# Reshaping a minibinder against an acyl carrier protein

The starting design is a helical minibinder of 93 residues that has no reliably predicted way of sitting on its target. That target is the acyl carrier protein of an Omnitrophica bacterium.

Target sequence: MVPDNLEFQLKEIISKVVEMEPEKILPDADFMNDLGIDSLKAIEITGAIEKAFRVVVPEEQIRNIRTLNQALALTKQLLEDKD

Starting design: SSEAERLIEDQLEKVGELRARYAGSPDEEARRDIDDAYAAVQRLLAAVRSGASAATLAERQDELIGGVARLYRTDPRRLEKSAPLLSYLDAQQ

Here is the predicted structure of the unmutated complex.
Amino acid sequence: MVPDNLEFQLKEIISKVVEMEPEKILPDADFMNDLGIDSLKAIEITGAIEKAFRVVVPEEQIRNIRTLNQALALTKQLLEDKD
Amino acid sequence: SSEAERLIEDQLEKVGELRARYAGSPDEEARRDIDDAYAAVQRLLAAVRSGASAATLAERQDELIGGVARLYRTDPRRLEKSAPLLSYLDAQQ
Repeated sequence: MVPDNLEFQLKEIISKVVEMEPEKILPDADFMNDLGIDSLKAIEITGAIEKAFRVVVPEEQIRNIRTLNQALALTKQLLEDKD
Repeated sequence: SSEAERLIEDQLEKVGELRARYAGSPDEEARRDIDDAYAAVQRLLAAVRSGASAATLAERQDELIGGVARLYRTDPRRLEKSAPLLSYLDAQQ
């Protein structure tokens, strides 16, 4: 099921992985271009999402996770499809 | 370039050692993921050696990122072994 506070949970996950204050992770800030998050960290974010929500992110969608809002949309879809 | 080829060749060797280690493993998913990552590194190397188009190189790089992500699922420690190649690919932007 999709948690009511999914955006908050995702922001906390991303903040922890990239070691950045949650307030700096603006919803549409580009992880790489705006926040300086490299490919290594992007893969770690994907893995943390998969572990936290017990979902599998298809490989062709990993590069589509470039903002908090994009991570949110994808995670919602994966949680709905899980059922 | 010789630096790109060297980094990719080093990655191929590392994944090849992993592949050999898992050859007898009952974990079919891990073996498949390792085989897929190995193939992705091979395809990127072939594209670099042949002077492939920027579009083909980008596609091969995306495939490699996906393969590394799948290796990470098998064992998180494997991400460290890919770091030099990932750093090189990030720098090409």

Every structure and binding outcome here is computed, and none comes from an experiment. Each variant makes one substitution in the best design so far and is compared with it. Substituted positions always belong to the binder.

## Along helix 3

A69F replaces a small alanine on helix 3, whose contacts are unknown because the starting pose is uncertain. Computed binding goes up sharply, and the substitution is kept. The phenylalanine lies against the target's T46, E50 and I62. Its ring probably covers nonpolar parts of these side chains that a methyl group cannot reach, giving the binder a place to settle.

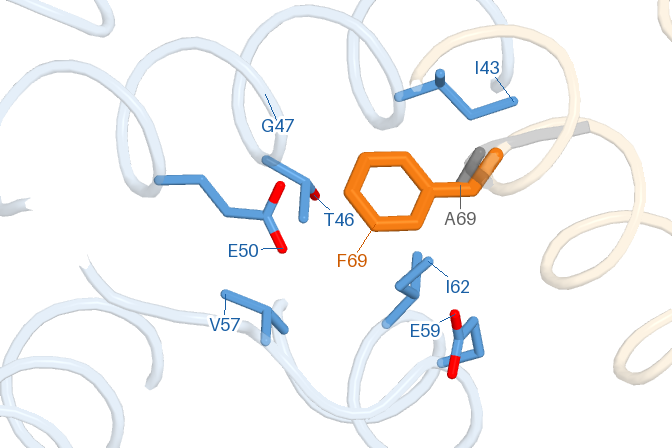
A69F among target residues including T46, E50 and I62, with the old side chain gray, the new one orange and the target's residues blue. Throughout, dashed lines are the polar contacts of just the one model drawn; some don't hold up in repeat predictions, and the text doesn't count them.

R70Q changes the neighboring arginine, which rests on the target's E59 and forms a salt bridge with it. Computed binding goes up, making A69F/R70Q the best design so far. Glutamine keeps the contact without the charge pairing, while the binder's F69 gains contact with the target's I43 and E59. Better seating of that ring may outweigh both the lost bridge and a new approach of the binder's D36 to the like-charged E59.

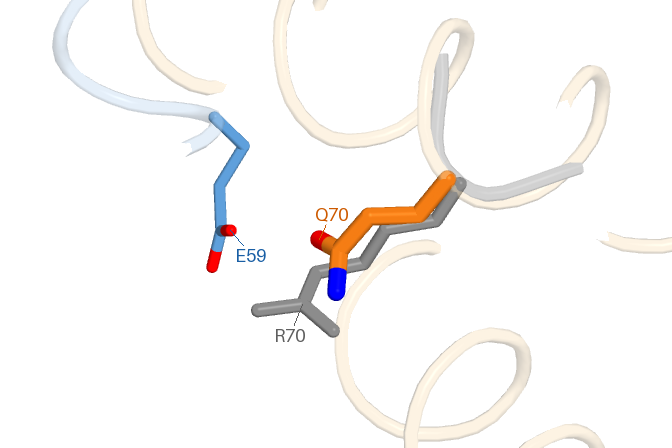
R70Q beside the target's E59.

A55E puts an acid in place of an alanine that has no lasting contact with the target. Computed binding stays about level, so alanine remains. The glutamate finds no steady partner either. A salt bridge between the binder's D62 and the target's R63 disappears, which suggests that this pair contributes little.

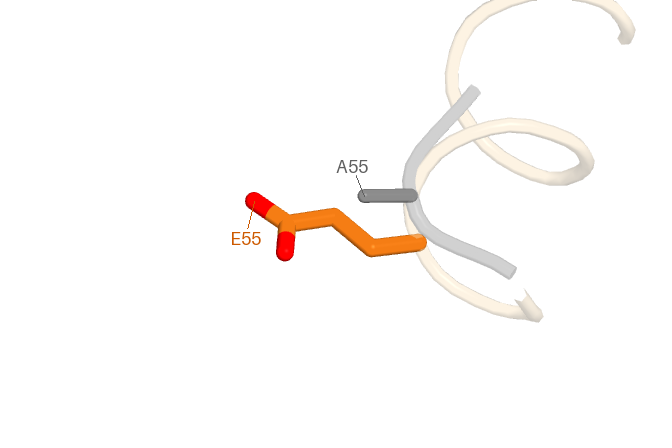
A55E, with no target residue near enough to show.

## Helix 4 and the tail

S87Q lengthens a helix 4 serine that only grazes the target's L40. There is no real change in computed binding, and the variant is set aside. Glutamine makes fuller contact with L40, but a polar side chain presumably gains little from leaning on a leucine.

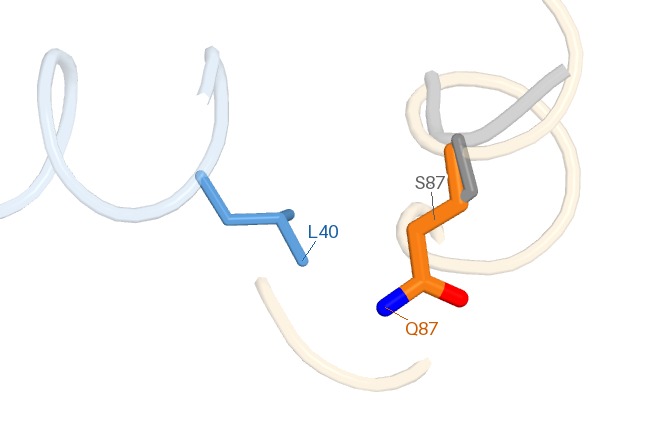
S87Q next to the target's L40.

L86F swaps a leucine that sits against the same target residue, L40, for an aromatic ring. Computed binding goes down steeply, and leucine stays. The phenylalanine touches the target's S39 as well as L40, and contacts shift on helix 3. The binder's Q70 gains a hydrogen bond to the target's E59, but the binder's F69 and Y72 lose hold of the target's E59 and E44, respectively. The bulkier ring may be levering the interface out of position.

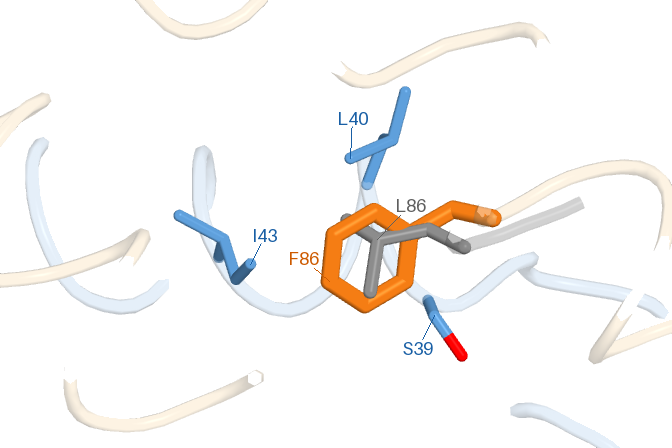
L86F with the target's S39, L40 and I43.

D90E extends an aspartate that lies against the target's S39, hydrogen bonding to its backbone and side chain, close to the target's like-charged D38. This sends computed binding far down, and the variant is dropped. The binder no longer has a dependable pose. Since the charge is unchanged, the likely problem is that the extra methylene carries the carboxylate past its partners.

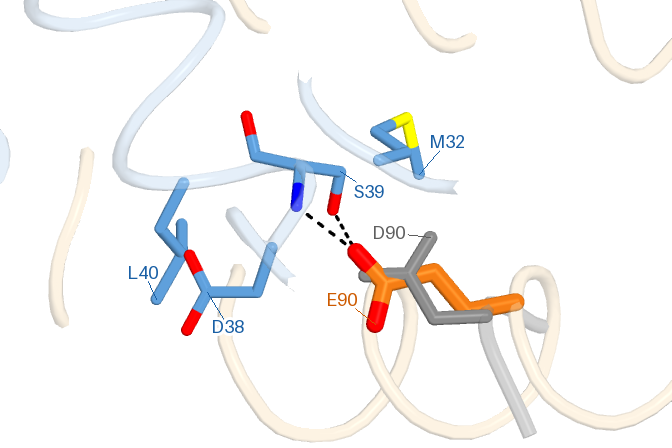
D90E near the target's M32, D38, S39 and L40.

Q93R alters the binder's terminal residue, a glutamine that brushes the target's M32. Computed binding is essentially unmoved, so glutamine is retained. Arginine touches M32 just as lightly, and the binder's I65 picks up contact with the target's S39. The tail is probably too loosely engaged for this exchange to matter.

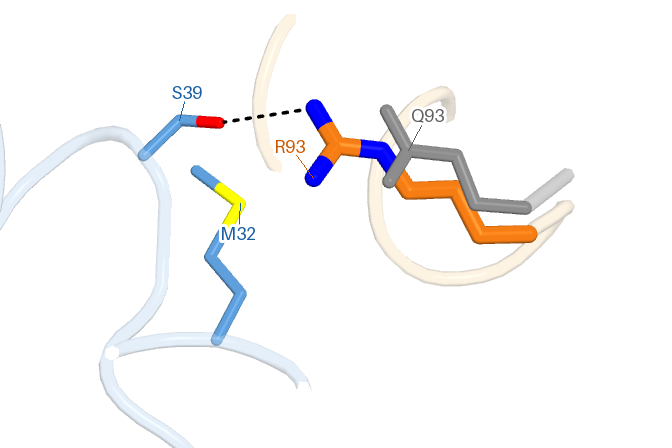
Q93R near the target's M32 and S39.

## Helix 3, on either side of F69

G66P replaces a glycine that lightly touches the target's E59 and I62. Computed binding goes down by a wide margin, and glycine stays. Proline presses on the target's E59 and R63, the binder's D62 loses its salt bridge, and the binder's F69 trades the target's I43 and E59 for G47. Proline lacks the backbone NH that a helix uses for hydrogen bonding, so distortion is a plausible cause, as is crowding.

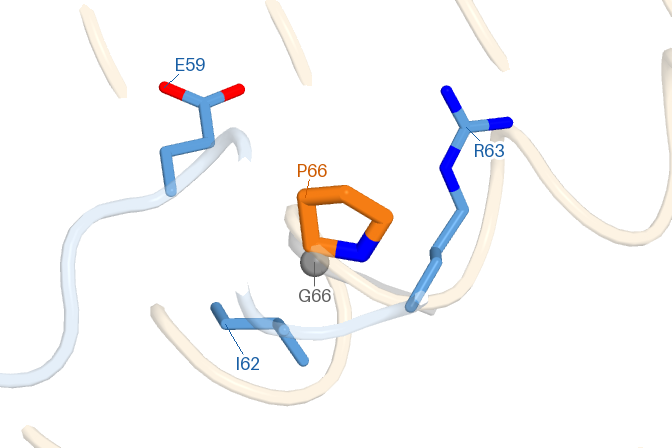
G66P facing the target's E59, I62 and R63.

T74I makes a nonpolar residue of a threonine with no persistent target contact. Computed binding goes up, and A69F/R70Q/T74I becomes the best design so far. Isoleucine has no steady partner on the target either, and the binder's F69 loses touch with the target's I43. The contacts do not explain the gain. Isoleucine generally suits a helix better than threonine does, so an effect within the binder is possible.

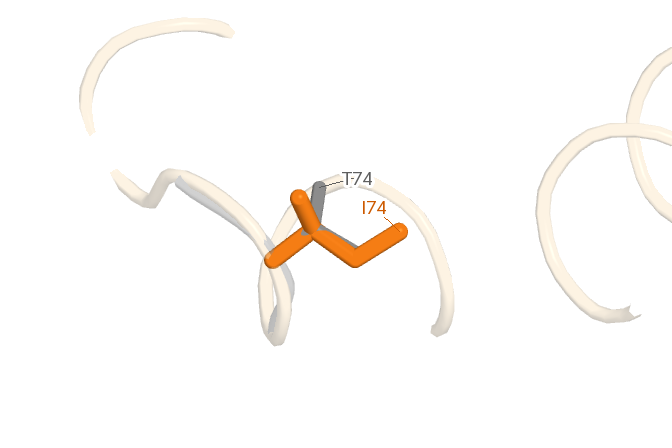
T74I, with no target residue close enough to draw.

## Facing the target from M32 to E44

D90V removes the carboxylate that hydrogen bonds to the target's S39, from a residue that also rests against the target's M32. The result is a large drop in computed binding, and aspartate is retained. No trustworthy pose emerges. Valine's side chain cannot form hydrogen bonds, a loss that apparently outweighs any relief from repulsion by the target's D38.

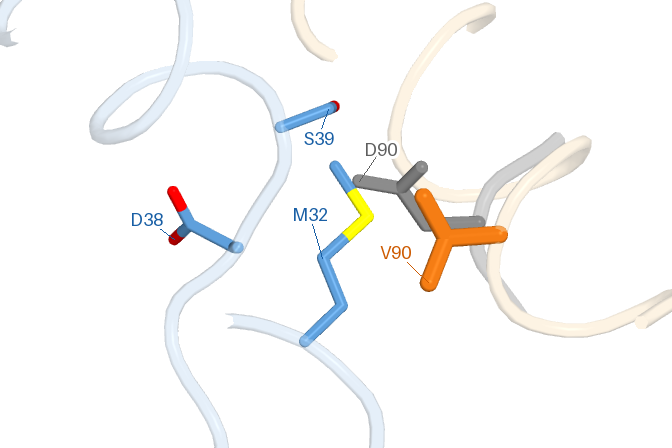
D90V with the target's M32, D38 and S39.

Y72K puts lysine in place of a helix 3 tyrosine that lies across the target's I43 and E44. Computed binding goes down, so tyrosine stays. Lysine only skims I43 and forms no salt bridge with E44. The binder's I65 and F69 gain contact with the target's S39 and I43, respectively, but seemingly cannot replace the broad surface of the tyrosine ring.

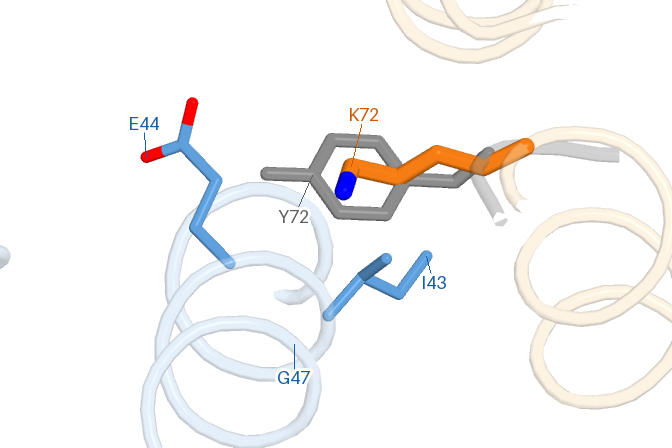
Y72K opposite the target's I43, E44 and G47.

A83I enlarges a helix 4 alanine that nestles against the target's L40. With this variant computed binding goes down, and it is not carried forward. Isoleucine touches the same leucine and nothing new, so the contacts offer no clear cause. A branched side chain may be too large for a space that alanine already fills.

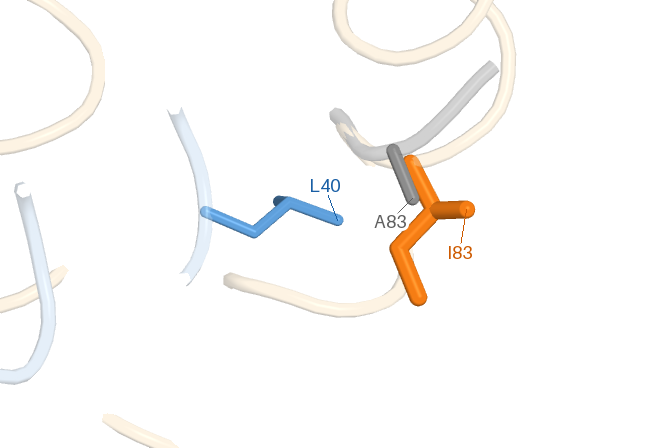
A83I beside the target's L40.

D90S puts a short hydroxyl side chain where aspartate bonds to the target's S39 and touches its M32. Computed binding goes down heavily, leaving aspartate in place. Serine makes only glancing contact with the target's M32, D38 and S39, and the hydrogen bonds are gone. Together with the glutamate and valine variants, this suggests that the site needs a carboxylate at just the reach of aspartate.

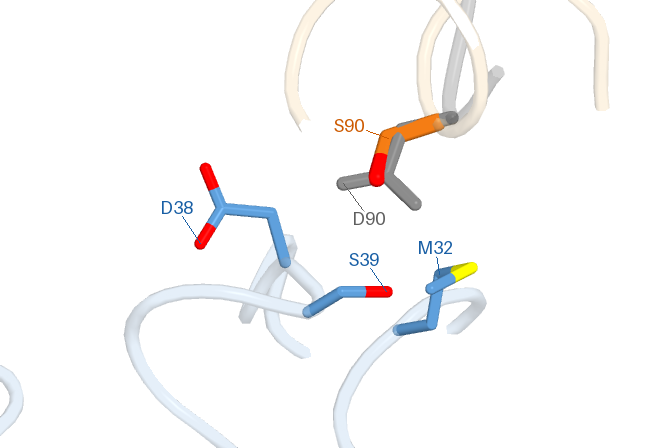
D90S with the target's M32, D38 and S39.

## The aromatic residues of helix 3

Y72R exchanges the tyrosine covering the target's I43 and E44 for arginine. Computed binding goes down, and the tyrosine is kept. Arginine leaves both residues to form a salt bridge with the target's E50, while the binder's I65 and F69 gain the target's S39 and V57, respectively. As with lysine, the ring's packing appears to be worth more than a positive charge, even on this acidic surface.

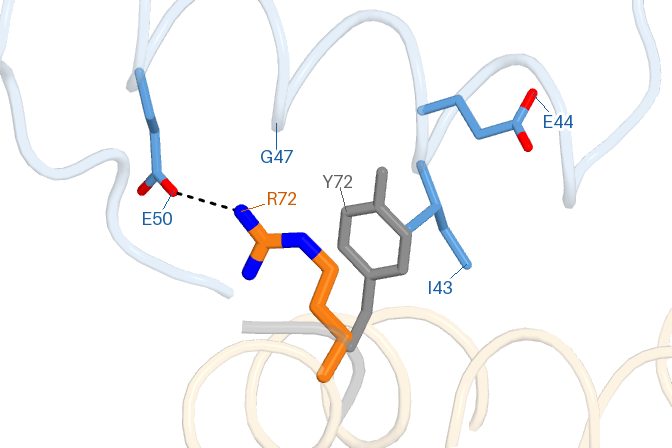
Y72R among the target's I43, E44, G47 and E50.

F69Y adds a hydroxyl to the ring that contacts the target's T46, E50, E59 and I62. The substitution brings computed binding down and is not adopted. Tyrosine hydrogen bonds to E50 and reaches the target's I43 and G47, but loses E59. The new bond may not repay the cost of taking a hydroxyl out of water or shifting the ring.

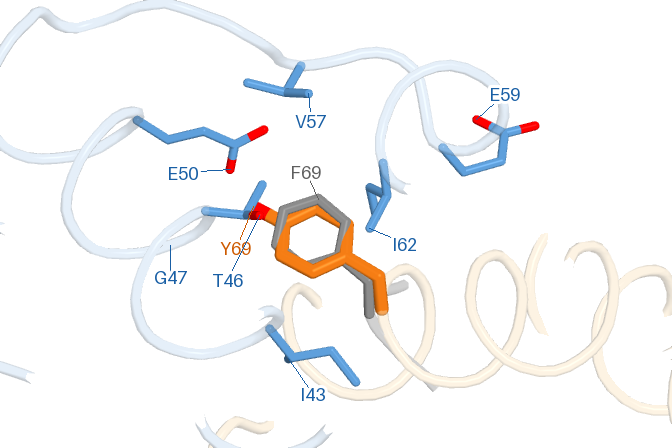
F69Y among target residues including I43, T46, G47, E50 and I62.

F69H sets a smaller, polar ring where phenylalanine meets those same target residues, T46, E50, E59 and I62. Computed binding goes down, so phenylalanine remains. Histidine keeps T46 and I62 and hydrogen bonds to E50, but no longer lies snugly against E50 or E59. Both polar rings suggest that nonpolar coverage matters more here than a hydrogen bond.

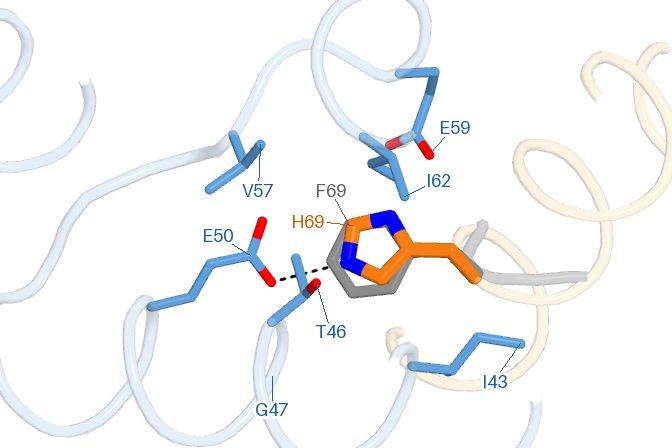
F69H among target residues including T46, E50, E59 and I62.

## The interface as a whole

The best design overall is A69F/R70Q/T74I. Its computed binding is far above that of the start, and its interface is predicted with confidence.

Final sequence: SSEAERLIEDQLEKVGELRARYAGSPDEEARRDIDDAYAAVQRLLAAVRSGASAATLAERQDELIGGVFQLYRIDPRRLEKSAPLLSYLDAQQ

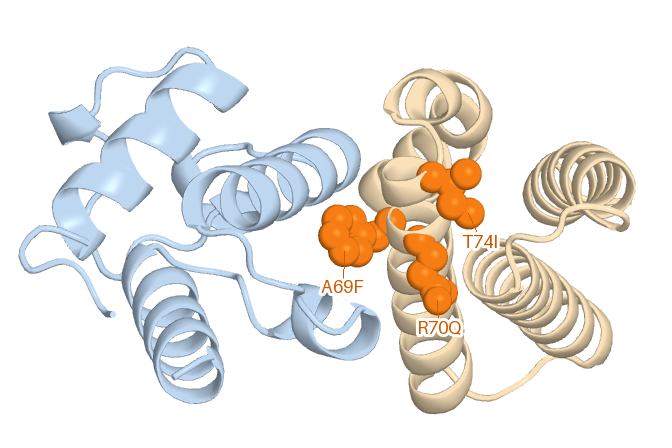
The final complex, with the target pale blue, the binder pale orange and the side chains of A69F/R70Q/T74I as orange spheres.

The predictions favor a binder that covers this target's nonpolar patches with closely fitted side chains. On helix 3, that means phenylalanine at 69 against the target's T46, E50, E59 and I62, and tyrosine at 72 over its I43 and E44. Glutamine is preferred to arginine at 70, and isoleucine to threonine at 74, though 74 has no steady target contact. On helix 4, they favor alanine at 83 and leucine at 86 around the target's L40, with aspartate at 90 to hydrogen bond to its S39.

Other binder residues support the modelled interface but are not varied here. I65 and V68 meet the target's I43, L79 spans its L40, I43 and E44, and D62 pairs with its R63. The binder's R73 forms a salt bridge with the target's E50 and a hydrogen bond to the backbone of its V57.

The predictions argue against proline at 66, polar rings at 69, positive side chains at 72, extra bulk at 83 or 86, and any of the tested replacements for aspartate at 90. At 69 and 72 in particular, they favor keeping a well-seated ring over trading it for a new hydrogen bond or salt bridge.